Mutations in a minibinder against a bacterial nucleotidyltransferase domain-containing protein

The starting design is an 81-residue minibinder that lays two helices across a site, formed mostly by loops, on a bacterial nucleotidyltransferase domain-containing protein. All structures and binding effects described here are computed predictions, not measurements.

Target sequence: MGNNQVVKDMSDEQVEKRIVRLAFDGDALAYREFCAKLKAGLPEGTGVALRGSVVTNKRWEDGKPFDAGGRGSSDLDVTLIGDKVMEFWNEDAFYIPGLHTKPLCDEDPGIAPALNPLREEIQILAGRPVNFQATSNFILFTRDVLFDEPYRTVIEPQKAP

Starting binder sequence: GLPLLSDEVSRKQAKIFEELLRKRMRHYKKSGDEDYLEKVRRLLRLFLAKLRERYSPKVVEESKKIVKRVFIEEGGVEFHE

This is the structural model for those sequences.
Amino acid sequence: MGNNQVVKDMSDEQVEKRIVRLAFDGDALAYREFCAKLKAGLPEGTGVALRGSVVTNKRWEDGKPFDAGGRGSSDLDVTLIGDKVMEFWNEDAFYIPGLHTKPLCDEDPGIAPALNPLREEIQILAGRPVNFQATSNFILFTRDVLFDEPYRTVIEPQKAP
Amino acid sequence: GLPLLSDEVSRKQAKIFEELLRKRMRHYKKSGDEDYLEKVRRLLRLFLAKLRERYSPKVVEESKKIVKRVFIEEGGVEFHE
Repeated sequence: MGNNQVVKDMSDEQVEKRIVRLAFDGDALAYREFCAKLKAGLPEGTGVALRGSVVTNKRWEDGKPFDAGGRGSSDLDVTLIGDKVMEFWNEDAFYIPGLHTKPLCDEDPGIAPALNPLREEIQILAGRPVNFQATSNFILFTRDVLFDEPYRTVIEPQKAP
Repeated sequence: GLPLLSDEVSRKQAKIFEELLRKRMRHYKKSGDEDYLEKVRRLLRLFLAKLRERYSPKVVEESKKIVKRVFIEEGGVEFHE
């Protein structure tokens, strides 16, 4: 079990295997479907990164492992990257204007309602709550908002044609 | 020019950011991690810069009052931009 290894000592492949093990019960097909659904349901060129305990295996609030409260109890924190995807959020649903949205989640589904069909489909595939946050500048977001917290980009952002 | 957002949106924005800031400052207080505090200061400079792009100076100054209050209340420290 590589559950003790810190992210900085892991290859991208090792981090991805951890994500599949923790959030998809080792089912690589489910993980590929998850990525394919996100790519298909988001604006062209939108990037996707996973954050939080699915990456670190350490919950921020108490240091316990992913799913410490039971299988499926931990959320998936999904960061959407791109200018177009930011347009789905209501203008009053930003922690930082133009850079960092509030999370679209079961508790706050009205802040980006057009994304809920996709988010709910992804929740079924992942078997757990899924939260979408968005940013237009991932470098600035990771450095200054996430304080260099580890992440795994699962769909690379691209410029719109 | 970018059009300014309404005062109602700006007040709601400030409350949303205050919630985030309080969580960050409580973590600093619990940990005593001075590097973490410096990261929180950088976050605030970014927030204020983004506010200046979109809101009037009055809104920005009101937000700075909130930030200063949170720093003292939750962290026991001064905020310097």

On binder helix 1, Val9, Lys12, Gln13, Ile16, Phe17 and Leu20 follow the target loop from Glu91 to Lys102, while binder Lys23 and His27 meet target Trp60. Binder Arg24 joins Tyr36, Lys39, Val40 and Leu43 of helix 2 around target Phe147. Further along helix 2, Leu46 touches target Leu99 and Leu140, and binder Phe47, Lys50 and Arg54 cover target Ile96 and Pro97. Each trial mutates the baseline, meaning the best design so far, which is initially the starting design.

Trial 1. L46M/F47D changes neighbors on binder helix 2: Leu46, which touches target Leu99 and Leu140, and Phe47, which rests on target Ile96 and Pro97. The variant is predicted to bind far worse. No reliable pose emerges, so its contacts are unknown. Placing a carboxylate against nonpolar side chains is plausibly costly, but the effects of the two mutations cannot be separated.

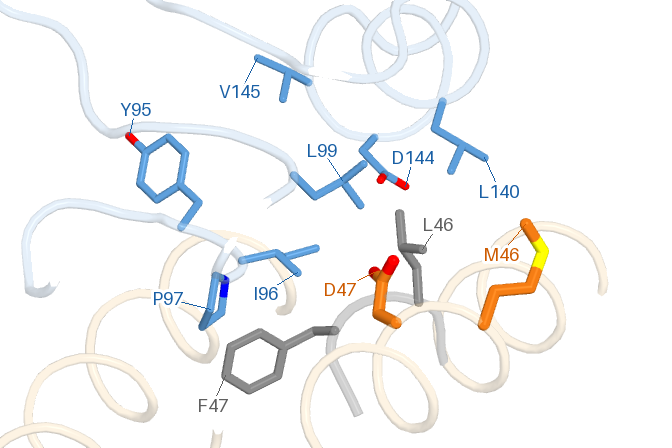
Binder L46M/F47D near target Ile96, Pro97, Leu99 and Leu140, with old side chains in gray, new ones in orange and target residues in blue. Throughout, dashed lines are the polar contacts of just the one model drawn; a bond that most other predictions lack is treated as absent in the text.

Trial 2. V40L enlarges a binder helix 2 residue that lies against target Phe147. This is predicted to diminish binding sharply, and the baseline stands. The variant cannot be placed with confidence. One possibility is that the space beside the target ring accommodates valine but not the longer leucine.

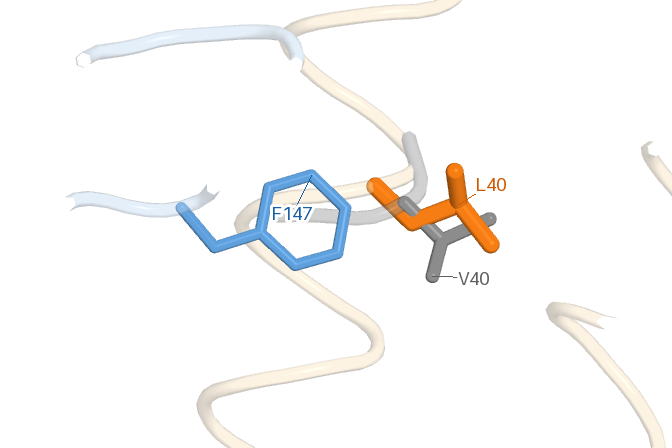
V40L beside target Phe147, with the variant laid onto the earlier design's pose.

Trial 3. K39Y puts an aromatic ring in place of binder Lys39, another helix 2 contact of target Phe147. Much worse binding is predicted, so lysine stays. The mutation removes both a positive charge and a flexible chain, but without a dependable model of the complex, the cause of the loss in this baseline is unclear.

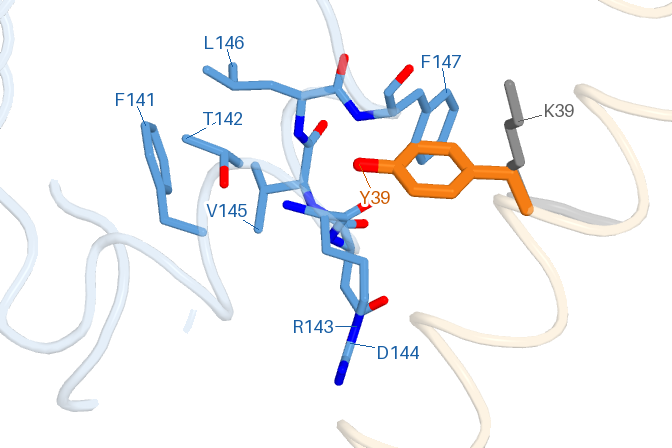
K39Y overlaid on the earlier design's pose, near target residues Phe141 through Phe147.

Trial 4. I16E introduces an acid on binder helix 1, where Ile16 contacts target Tyr95 and Lys102. The variant is predicted to bind worse and is set aside. Its position on the target is uncertain. A negative charge may be unwelcome so close to target Asp92 and the loop's backbone carbonyls.

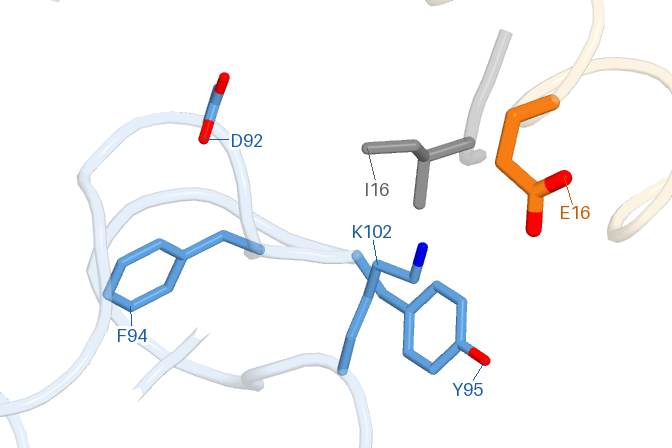
I16E superimposed on the earlier design's pose, with target Asp92, Phe94, Tyr95 and Lys102.

Trial 5. L5V/L46F alters binder Leu5, a loop residue with no consistent target contact, and Leu46, which meets target Leu99 and Leu140. Together the mutations are predicted to diminish binding, and neither is kept. No trustworthy pose is obtained. Crowding by the phenyl ring at the interface is a reasonable suspicion, although a contribution from L5V cannot be excluded.

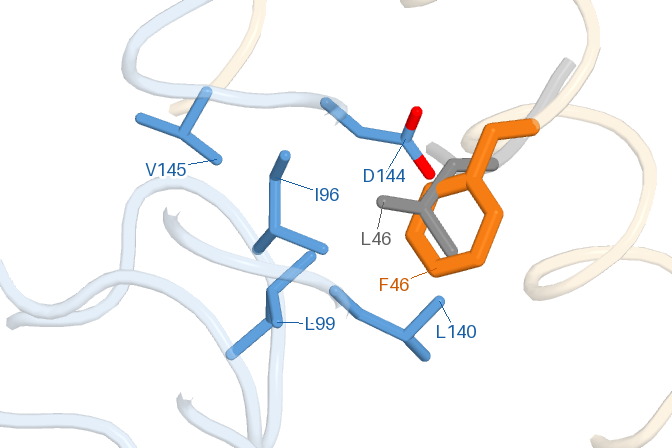
L46F with target Ile96, Leu99, Leu140, Asp144 and Val145.

Trial 6. I16N replaces the binder isoleucine lying against target Tyr95 and Lys102 with a small, neutral amide. The mutation is predicted to boost binding greatly and enters the baseline. Asn16 preserves those contacts while adding hydrogen bonds to the backbone of target Asp92 and Phe94 and to target Lys102. Loops often leave backbone groups available for pairing, and the gain probably arises because an amide can both donate and accept hydrogen bonds. The isoleucine side chain does neither, and charged glutamate only accepts.

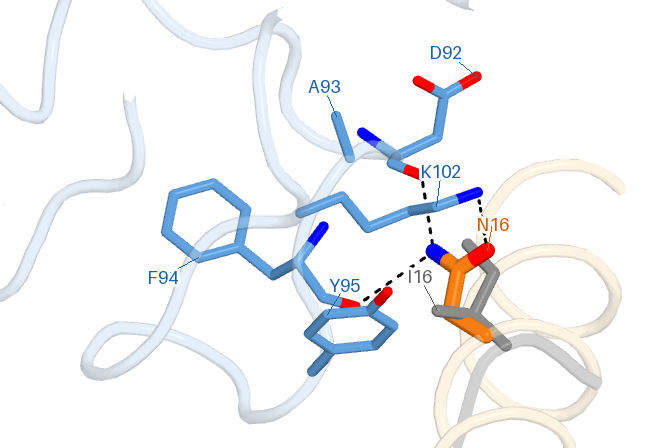
I16N among target Asp92, Phe94, Tyr95 and Lys102.

Trial 7. F47Y adds a hydroxyl to the binder ring that covers target Ile96 and Pro97. This variant is predicted to bind better, making I16N/F47Y the baseline. Tyr47 covers the same residues, and binder Leu51 now reaches target Pro97. Binder Gln13 shifts its hydrogen bonding from the backbone of target Phe94 and Tyr95 to that of Glu91, while binder Asn16 loses its hydrogen bond to target Lys102. The hydroxyl has no evident target partner, so the benefit may come from a small change in how the binder sits.

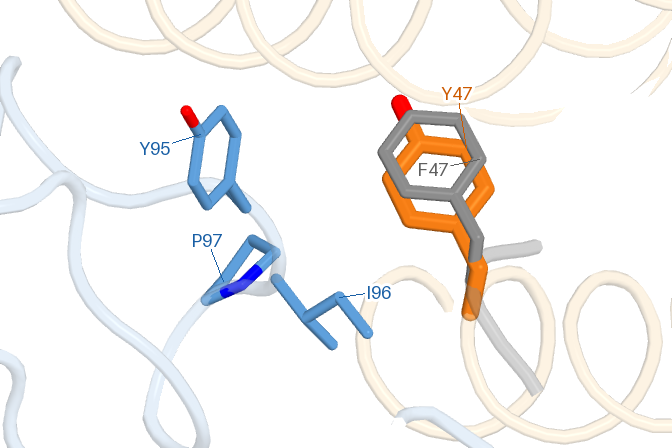
F47Y next to target Tyr95, Ile96 and Pro97.

Trial 8. Q13M/K39L makes two binder positions nonpolar. Gln13 hydrogen-bonds to the backbone of target Glu91 and touches Pro97, and binder Lys39 flanks target Phe147. The pair is predicted to diminish binding and is not carried forward. Met13 lies against target Asp92 and Pro97, while Leu39 maintains the contact with target Phe147. The lost backbone hydrogen bond is a likely cost, though this trial isolates neither mutation.

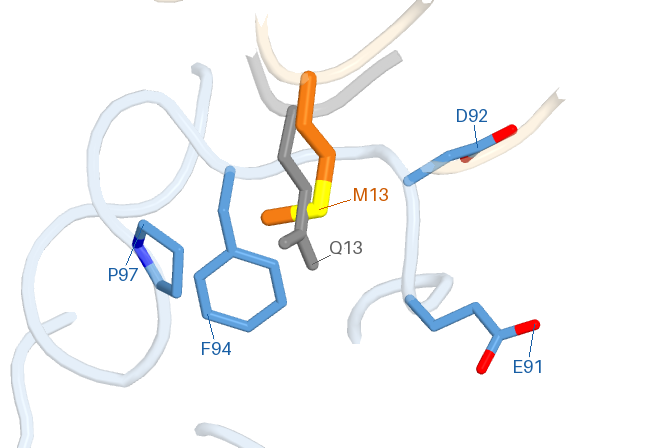
Q13M with target Glu91, Asp92, Phe94 and Pro97.

Trial 9. V9K places a positive charge on binder helix 1, where Val9 touches target Glu91. Worse binding is predicted, and valine is retained. Lys9 keeps the contact and forms a salt bridge with that glutamate, so the contacts alone do not explain the loss. An exposed ion pair may simply repay too little of the cost of ordering and partly desolvating a lysine.

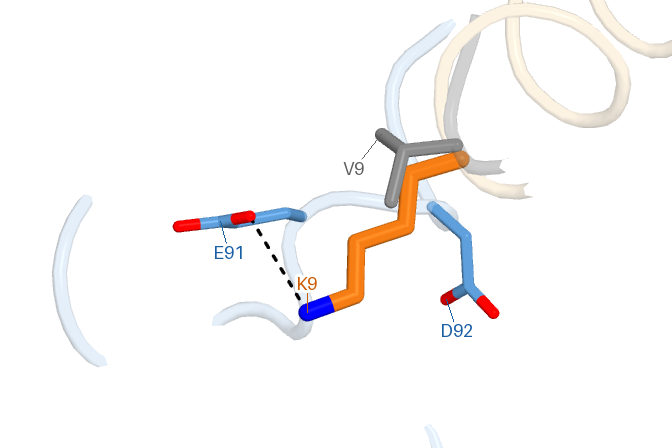
V9K beside target Glu91 and Asp92.

Trial 10. N16Q lengthens the binder amide that bonds to the backbone of target Asp92 and Phe94 and rests against Tyr95 and Lys102. The variant is predicted to bind worse, leaving the baseline unchanged. Gln16 retains these interactions and adds a hydrogen bond to target Lys102. Elsewhere, binder Tyr47 leaves target Pro97, binder Gln13 switches from the backbone of target Glu91 to that of Tyr95, and binder Leu5 and Leu46 gain contact with target Glu91 and Leu140, respectively. The extra methylene may push the helices into a less favorable fit.

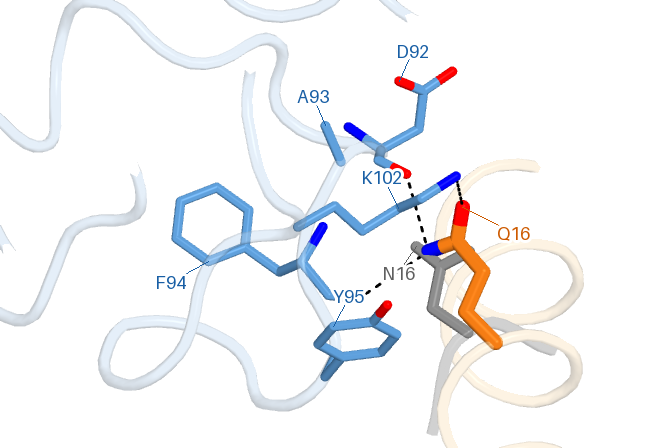
N16Q among target Asp92, Phe94, Tyr95 and Lys102.

Trial 11. K39Y again replaces the binder lysine beside target Phe147, now in the I16N/F47Y baseline. Predicted binding is essentially unchanged, and the mutation is not adopted. Tyr39 touches target Phe147 and Asp148 and hydrogen-bonds to the latter, apparently for no net gain. The contrast with trial 3 suggests that a mutation's effect depends on how well the rest of the interface is anchored.

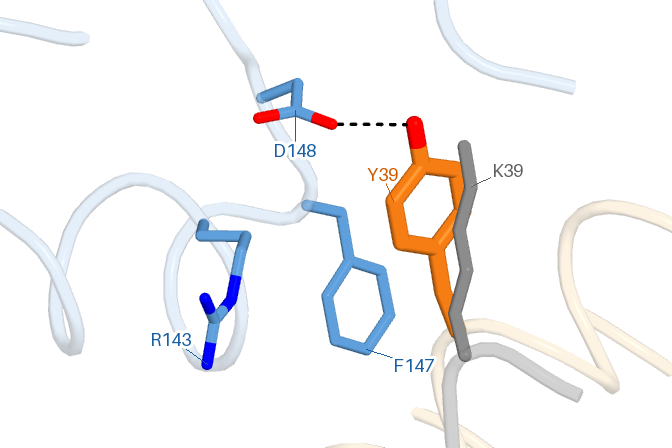
K39Y with target Arg143, Phe147 and Asp148.

Trial 12. H27K exchanges the binder helix 1 histidine that leans on target Trp60 for lysine. The variant is predicted to bind about equally well, so histidine remains. Lys27 meets the same tryptophan, suggesting that either an imidazole or a long lysine chain can supply this contact.

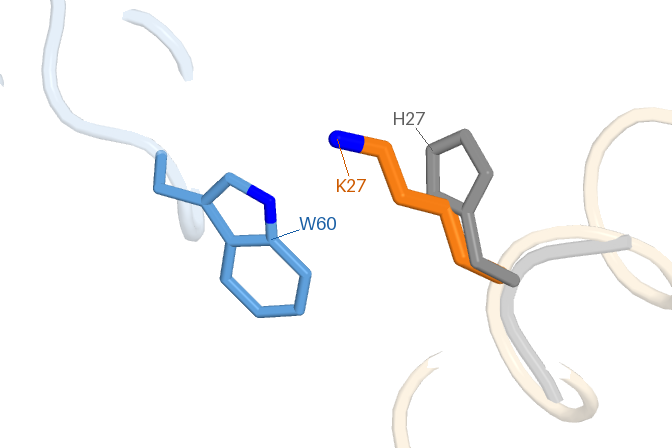
H27K next to target Trp60.

Trial 13. Q13M, this time alone, replaces the binder glutamine that bonds to the backbone of target Glu91 and touches Pro97. It is predicted to diminish binding and is discarded. Met13 contacts target Asp92 and Pro97, and binder Leu46 gains contact with target Leu140, but the backbone hydrogen bond is gone. Nonpolar contact seems a poor substitute for that bond, which could also account for trial 8.

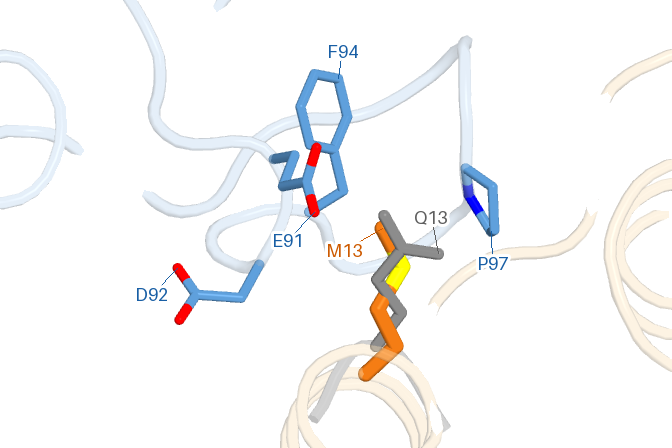
Q13M near target Glu91, Asp92, Phe94 and Pro97.

Trial 14. L46Y installs a large ring where binder Leu46 touches target Leu99. Far worse binding is predicted, and leucine stays. Tyr46 reaches target Ile96, Leu99 and Leu140, and binder Leu20 gains contact with target Ile96 and His100. However, binder Leu43 and Lys50 lose target Val145 and Ile96, respectively, and binder Gln13 moves its backbone bond from target Glu91 to Phe94. The ring probably makes its contacts by displacing its neighbors, consistent with the crowding suspected in trial 5.

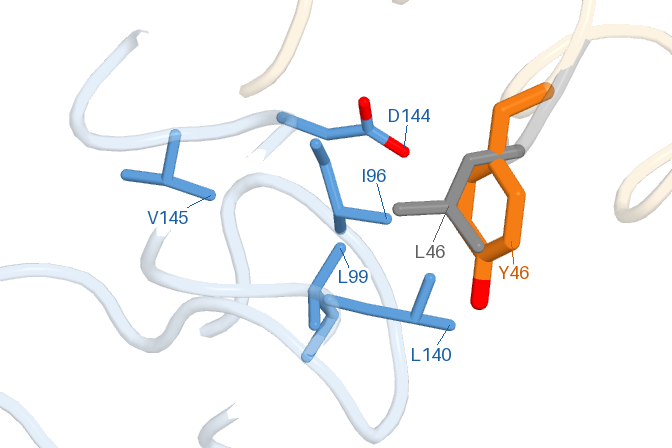
L46Y with target Ile96, Leu99, Leu140, Asp144 and Val145.

Trial 15. R24K/L51A changes both binder helices: Arg24 hydrogen-bonds to the backbone of target Val145, and Leu51 touches target Pro97. The combination is predicted to boost binding, and both mutations join the baseline. Lys24 keeps the hydrogen bond and also lies against target Phe147, whereas Ala51 only grazes target Pro97. Binder Lys50 now reaches that proline, and binder Gln13 gains contact with target Phe94. Smaller side chains may let the helices settle more closely, but neither mutation can be credited alone.

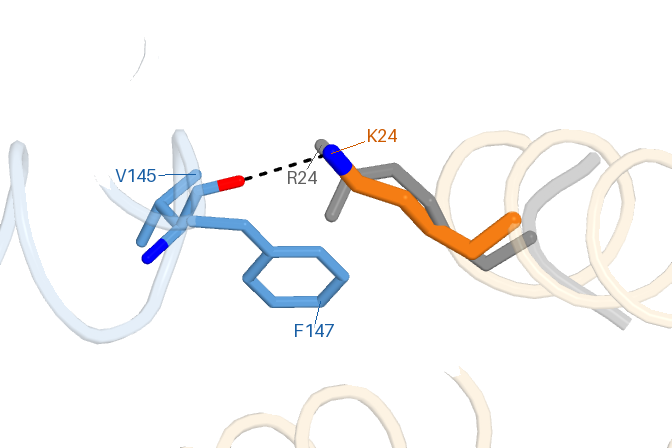
R24K beside target Val145 and Phe147.

Trial 16. L46V shortens binder Leu46, which in this baseline contacts target Leu99 and Asp144. The variant is predicted to bind about as well, and the baseline is kept. Val46 stays against target Asp144 and trades Leu99 for Leu140. Compact aliphatic side chains appear roughly interchangeable here.

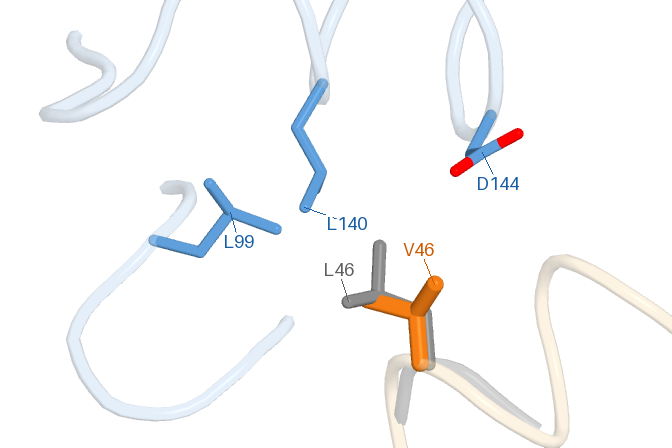
L46V near target Leu99, Leu140 and Asp144.

The best design overall is the trial 15 variant, which carries I16N/R24K/F47Y/L51A. It is predicted to bind far better than the starting design, and its interface is modelled with confidence.

Final binder sequence: GLPLLSDEVSRKQAKNFEELLRKKMRHYKKSGDEDYLEKVRRLLRLYLAKARERYSPKVVEESKKIVKRVFIEEGGVEFHE

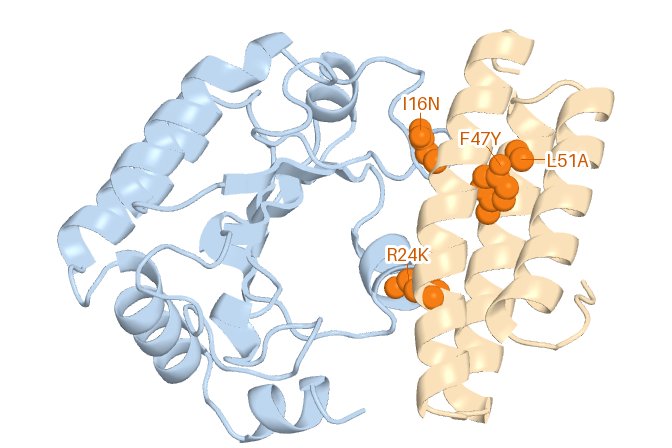
The whole final complex, with the target in pale blue, the binder in pale orange and the I16N/R24K/F47Y/L51A side chains as orange spheres.

The predictions favor a binder that offers neutral amides to the backbone of the target loop from Glu91 to Tyr95. Asparagine at binder position 16 gives the largest predicted gain, outperforming isoleucine and the longer glutamine, while glutamate is unfavorable. Binder position 13 prefers glutamine to methionine, and position 9 prefers valine to lysine despite the available salt bridge.

Over target Ile96 and Pro97, the predictions favor an aromatic residue at binder position 47, with tyrosine ahead of phenylalanine. Aspartate there, tested only alongside L46M, looks best avoided. Binder position 46, facing target Leu99, Leu140 and Asp144, suits leucine or valine and appears to have little room for a ring.

Around target Phe147, the favored arrangement keeps a compact valine at binder position 40, where leucine is strongly disfavored, together with the unvaried Tyr36 and Leu43. Binder Lys24 and Ala51 are favored as a pair, while lysine at 27 and tyrosine at 39 offer no predicted advantage. Overall, the modelled site rewards well-placed backbone hydrogen bonds and closely fitted nonpolar side chains, and extra bulk that merely adds contacts is best avoided.